# Changing a nanobody's interface with CheD

## The target and its site

The target is a bacterial protein annotated as a probable chemoreceptor glutamine deamidase, CheD. The binder is a 119-residue nanobody.

Target sequence: MSEENIINVNMAAMNVATPPRHLRTVLGSCVGVFLYEPRLKLGGLVHIMLPDAPEGAAPGSFNPAKFATSGIPALIDLMQKEGAVKKNLVCKICGGAKMFAGFSANSVVDIGSRNQTAVIDTLAKAGLKIVAKDVGGTSGRKILADLETGLIKIMHFNVGEKVI

Starting nanobody: QVQLQESGGGLVQAGGSLRLSCAASGSTDDILTMGWYRQAPGKLRELVAAIFRAGVPTYADSVKGRFTISRDNAKNTVYLQMNSLKAEDTAVYYCNARVLRRPEVQKYWGQGTQVTVSS

Numbering runs sequentially along each chain and follows no antibody scheme. The site on the target spans the end of a helix (Leu78 to Glu82), strand residues including Val16, Ala17 and Leu42, and loop residues including Thr18, Arg21, Arg39, Leu40 and Gly83. The nanobody meets it with CDR2, CDR3 and some framework.

All structures and effects here are computed, and none has been confirmed by experiment. Each round changes the parent, meaning the best nanobody so far.

## Round 1: L32M+Y59L

In CDR1, Leu32 only grazes the target's Glu82, while in CDR2, Tyr59 hydrogen-bonds through its backbone to the target's Arg21. Applied to the parent, L32M+Y59L is predicted to disfavor binding. The variant has no reliable pose, so we cannot inspect its contacts or tell which change is responsible. The starting design remains the parent.

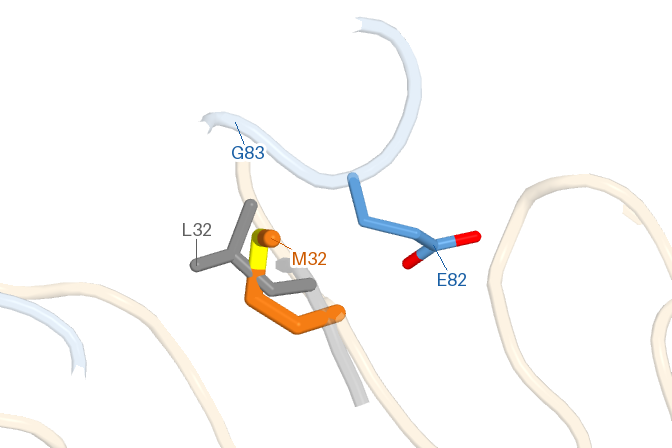
L32M near the target's Glu82 and Gly83, with the old side chain gray, the new one orange and target residues blue. These views use one predicted model apiece and draw its polar contacts as dashes; some don't hold up in repeat predictions, and the text doesn't count them.

## Round 2: R53G

Arg53, in CDR2, hydrogen-bonds to the backbone of the target's Lys81 and uses its own backbone to bond to Glu82. The R53G form is expected to grip the target less tightly and is dropped. Its placement is uncertain. Glycine removes the side chain and frees the backbone, which may unsettle the loop against the helix.

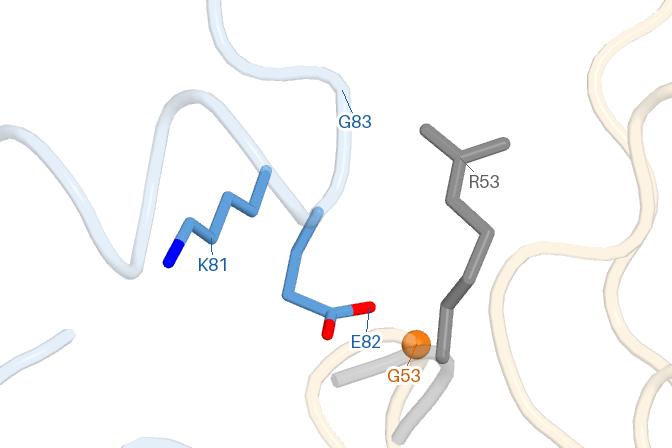
R53G laid onto the parent's pose, beside the target's Lys81, Glu82 and Gly83.

## Round 3: V56I

Val56, in CDR2, packs against Leu78 of the target helix. With V56I, binding is expected to increase, and this variant becomes the parent. Ile56 meets the same leucine, and its extra carbon probably fills the hydrophobic contact better. The binder's Asp61 also no longer sits close to the like charge of the target's Glu3.

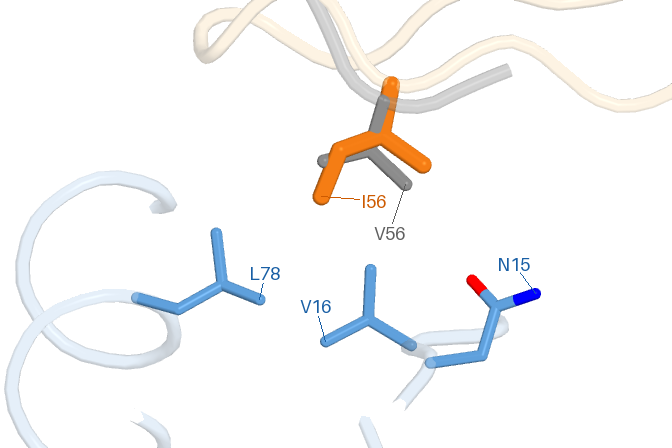
V56I with the target's Asn15, Val16 and Leu78.

## Round 4: R53H

The parent's Arg53 still bonds to the target's Lys81 backbone and Glu82. Introduced into the binder, R53H gives a predicted affinity that is severely compromised, so arginine stays. No trustworthy pose emerges. A flat, polar ring may simply fit poorly against the helix end.

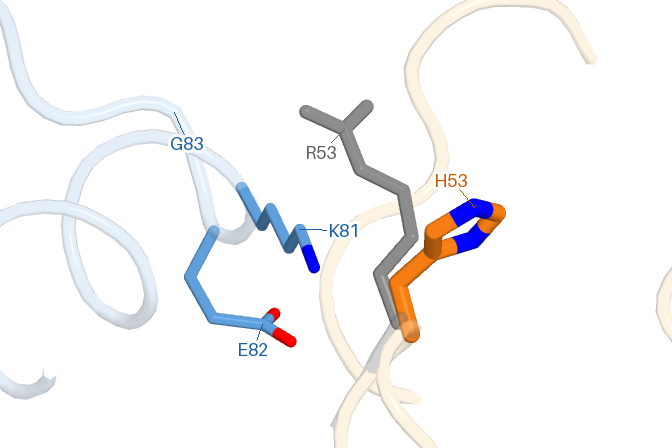
R53H beside the target's Lys81, Glu82 and Gly83.

## Round 5: A54S+P103G

Ala54, in CDR2, makes a backbone hydrogen bond to the target's Glu82, and Pro103, in CDR3, only brushes its Arg39. The A54S+P103G variant may well bind more tightly than the parent, according to the prediction, and both changes are carried forward.

Ser54 keeps the backbone bond and adds one from its hydroxyl to Glu82, while Gly103 remains peripheral. The binder's Leu47 and Phe52 pick up packing against the target's Pro20 and Leu42, respectively, though Asp61 is again near Glu3. A hydroxyl suits a carboxylate, but we cannot separate its effect from that of the glycine.

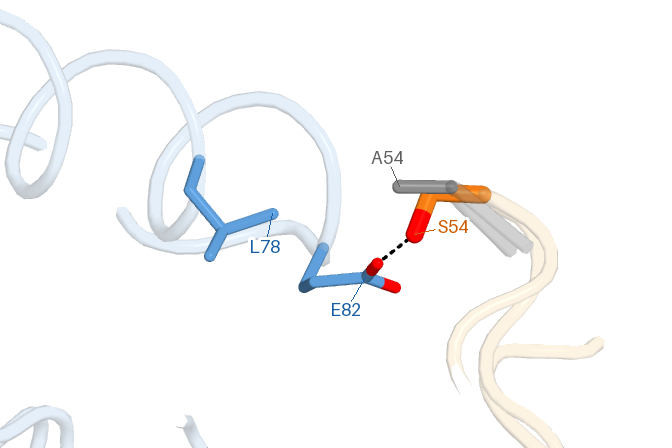
A54S with the target's Leu78 and Glu82.

## Round 6: F52R

Phe52, in CDR2, lies against the target's Val16, Ala17, Thr18, Leu42 and Glu82. Set against the parent, F52R is a far weaker predicted binder and is discarded. The nanobody adopts a different pose, with Arg52 packing on Glu82 and bonding to the Lys81 backbone. A charged, flexible chain seems unable to replace the ring on this largely nonpolar patch.

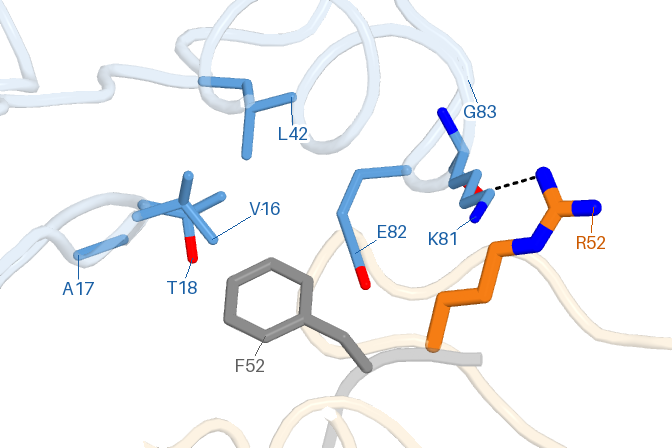
F52R among the target's Val16, Ala17, Thr18, Leu42, Lys81, Glu82 and Gly83.

## Round 7: L32H+G103W

Leu32 lightly touches the target's Leu40, Glu82 and Gly83, and Gly103 skims its Arg39. Applied together, L32H+G103W strongly disfavors modelled binding, and neither change is kept. The complex cannot be placed with confidence. Either ring might crowd the edge of the interface, but no contacts are available to test that idea.

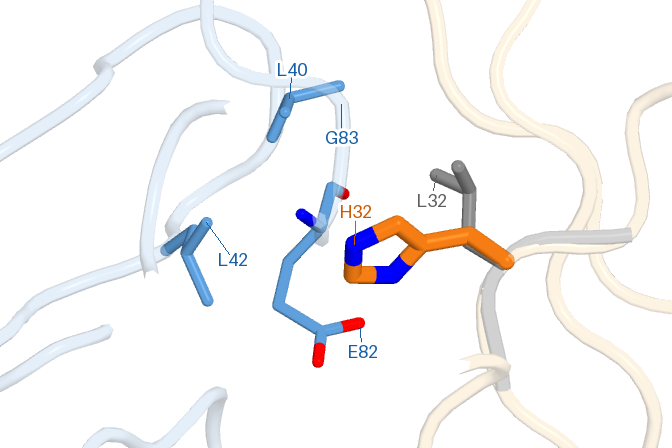
L32H laid onto the parent's pose, near the target's Leu40, Leu42, Glu82 and Gly83.

## Round 8: L100K

Leu100, in CDR3, packs against the target's Leu40. The L100K form is predicted to grip the target more tightly and becomes the parent. Lys100 preserves that packing and hydrogen-bonds to the backbone of the target's Gly83. Lysine probably suits both neighbors, offering a hydrocarbon stem to the leucine and an amino group to the carbonyl. Elsewhere, the binder's Leu32 settles against Leu40, and Ser54 loses its backbone bond to Glu82.

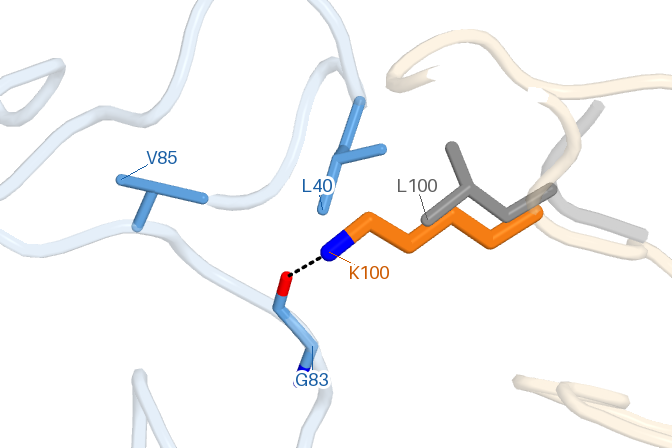
L100K with the target's Leu40, Gly83 and Val85.

## Round 9: S54H

Ser54 now packs against the target's Lys81 and hydrogen-bonds to Glu82. With S54H, binding is expected to fall sharply, so serine stays. The variant yields no dependable pose. Since alanine and serine both fit here, histidine may be too bulky so close to the helix.

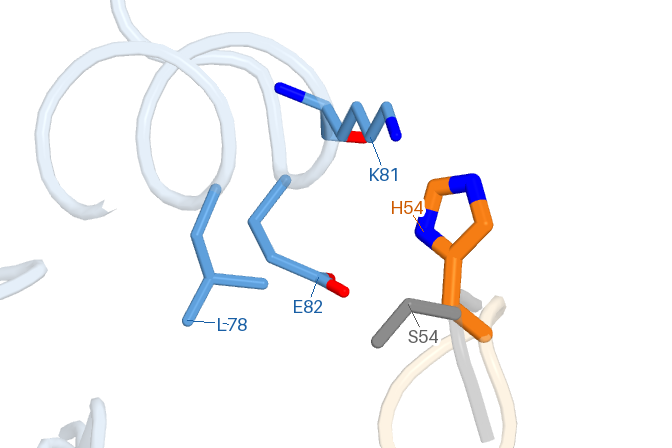
S54H beside the target's Leu78, Lys81 and Glu82.

## Round 10: R53T

In this parent, Arg53 hydrogen-bonds to the backbone of the target's Lys81. R53T gives a computed affinity that is greatly reduced, and it is set aside. Again the pose is unresolved. A short, polar side chain may cover too little of the helix end.

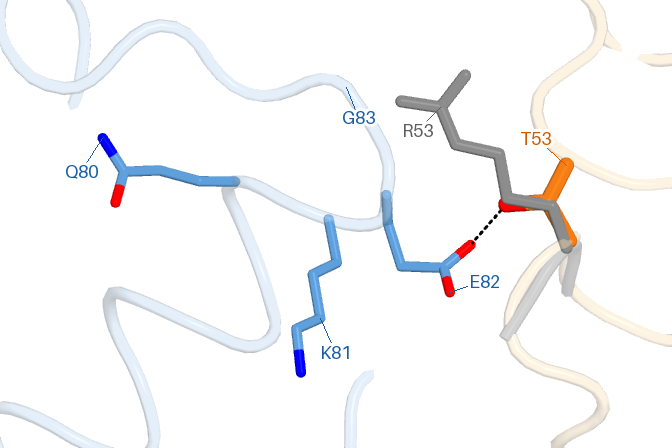
R53T near the target's Gln80, Lys81, Glu82 and Gly83.

## Round 11: I56V

Ile56 rests on the target's Leu78, and I56V restores the starting residue. Taken alone, this change may well leave the modelled binding far weaker, so isoleucine is retained. Val56 makes only glancing contact with the target's Asn15, Val16 and Leu78, and the binder's Leu47 leaves Pro20. Together with round 3, this suggests that the extra carbon helps the binder reach Leu78.

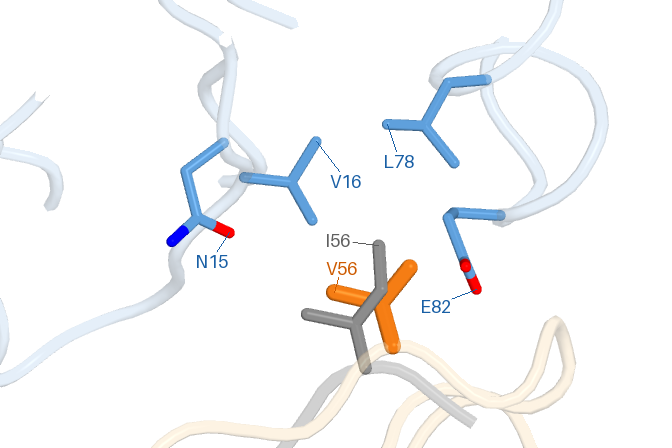
I56V with the target's Asn15, Val16, Leu78 and Glu82.

## Round 12: T58D+V105A

Thr58, in CDR2, hydrogen-bonds to the target's Arg21, and Val105, in CDR3, packs against its Leu40. Set against the parent, T58D+V105A is a stronger predicted binder, and both changes are adopted.

Asp58 forms a salt bridge with Arg21, and Ala105 still reaches Leu40. Nearby, the binder's Arg53 packs on Glu82, while Ser54 and Tyr59 regain their backbone bonds to Glu82 and Arg21, respectively. The binder's Leu32 and Leu47 lose packing. Charge pairing is an attractive explanation, but neither change is tested alone.

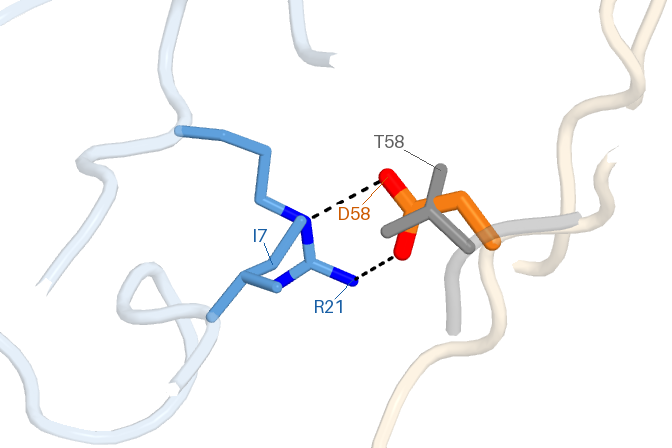
T58D with the target's Ile7 and Arg21.

## Round 13: F52G+D58E

Phe52 covers the target's Val16, Ala17, Thr18 and Glu82, while Asp58 pairs with its Arg21. Applied to the parent, F52G+D58E is predicted to disfavor binding heavily and is rejected.

Gly52 retains only a faint contact with Glu82, whereas Glu58 keeps the salt bridge and packs against Arg21. The binder's Arg53 loses its packing and Tyr59 its backbone bond, though Leu32 returns to the target's Leu40. Loss of the ring is the likelier cause, in line with round 6, but the glutamate may contribute.

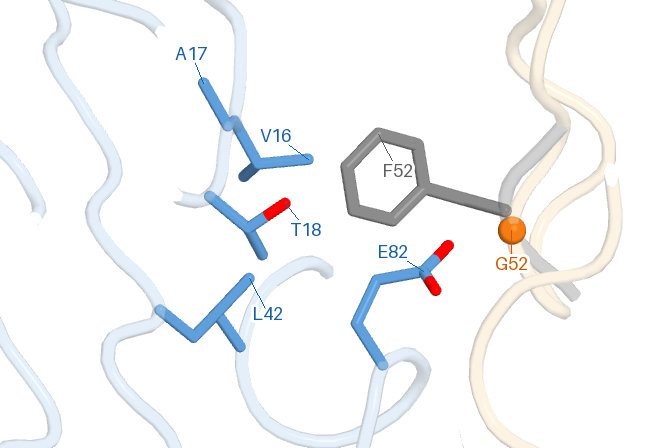
F52G with the target's Val16, Ala17, Thr18, Leu42 and Glu82.

## Round 14: K100L

Lys100 lies along the target's Leu40 and bonds to the Gly83 backbone. The K100L form is expected to hold the target less tightly, so lysine stays. Leu100 hardly reaches either residue, and the binder's Glu104 stops packing against the target's Arg39. A like-charge approach between the binder's Glu46 and the target's Glu4 disappears, apparently without compensating. As in round 8, lysine's length and polar tip seem to matter.

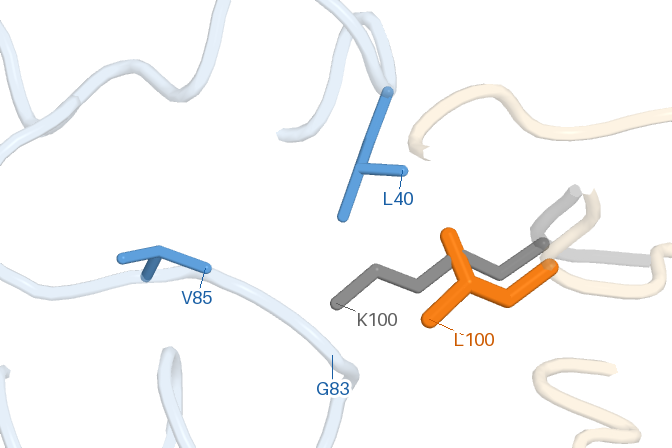
K100L beside the target's Leu40, Gly83 and Val85.

## Round 15: L32F+R102E

Leu32 sits loosely by the target's Leu40, Glu82 and Gly83, and Arg102, in CDR3, makes a backbone hydrogen bond to its Arg39. With L32F+R102E, binding is expected to decrease greatly, and the parent is unchanged.

Phe32 packs on Leu40, and Glu102 keeps the backbone bond. The binder's Arg98 trades its bond to the Leu40 backbone for bonds to Thr18 and the Pro19 backbone, and Ala105 gains a backbone bond to Arg39. Meanwhile, Arg53 loses its Lys81 bond and its packing on Glu82. The new contacts may come at the expense of the hold on the helix, but we cannot assign this to either change.

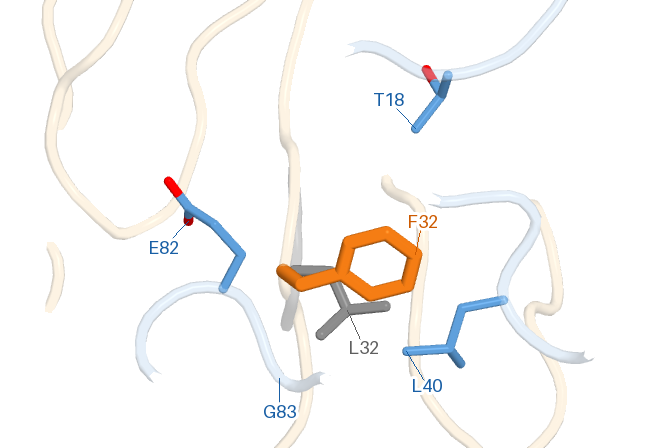
L32F with the target's Thr18, Leu40, Glu82 and Gly83.

## Round 16: R53I

Arg53 bonds to the target's Lys81 backbone, packs against Glu82 and makes a backbone bond to that same glutamate. R53I gives a predicted affinity that is roughly conserved, and the parent is retained.

Ile53 keeps both interactions with Glu82 but loses the Lys81 bond, and the binder's Glu46 is no longer close to the target's Glu4. Positive charge and the Lys81 bond thus appear dispensable in this parent. A substantial aliphatic surface may be what arginine and isoleucine share, although glycine, histidine and threonine were tried in earlier parents.

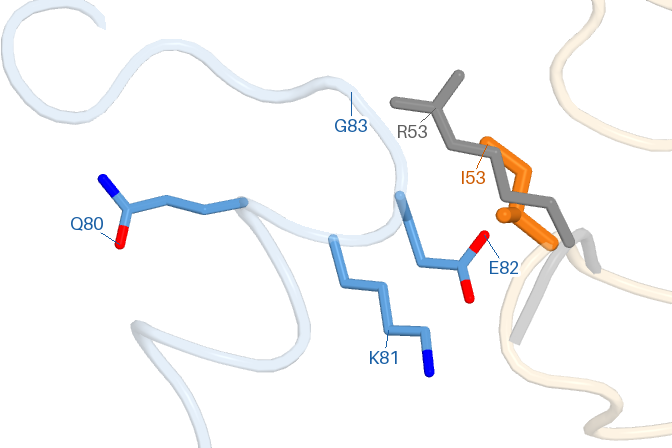
R53I near the target's Gln80, Lys81, Glu82 and Gly83.

## The best design

The best design comes from round 12 and carries A54S+V56I+T58D+L100K+P103G+V105A. It is predicted to bind far better than the starting nanobody, with a confidently modelled interface.

Final nanobody: QVQLQESGGGLVQAGGSLRLSCAASGSTDDILTMGWYRQAPGKLRELVAAIFRSGIPDYADSVKGRFTISRDNAKNTVYLQMNSLKAEDTAVYYCNARVKRRGEAQKYWGQGTQVTVSS

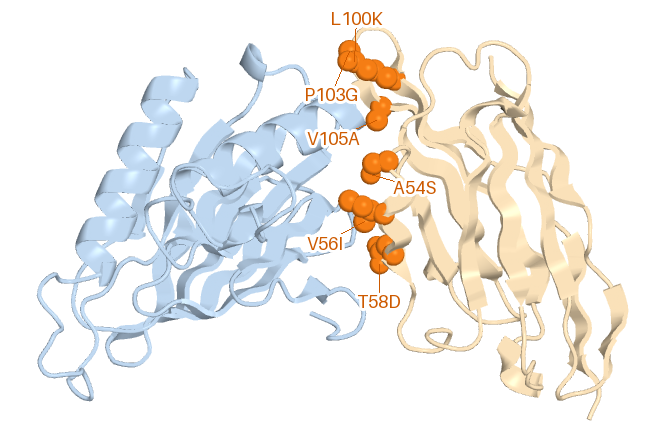
The final complex, with the target pale blue, the binder pale orange and side chains that differ from the start shown as orange spheres.

## What this target wants from a binder

In CDR2, the predictions favor phenylalanine at 52 over the target's Val16 to Thr18, and isoleucine at 56 against its Leu78. Around the target's Glu82, they favor arginine or isoleucine at 53 and a small residue such as serine at 54. Aspartate at 58 complements the target's Arg21, though it and Ser54 each arrive alongside another change.

In CDR3, they favor lysine at 100, spanning the target's Leu40 and the Gly83 backbone. The binder's Arg98 and Ala105 also meet Leu40, while Arg102 and Glu104 engage the target's Arg39, the latter through a salt bridge.

The predictions argue against replacing Phe52 with arginine or glycine, shortening Ile56, returning Lys100 to leucine, placing histidine at 54, or using glycine, histidine or threonine at 53. Replacements of Leu32 also fare poorly, but that evidence, like the evidence on glycine at 52, comes only from paired changes.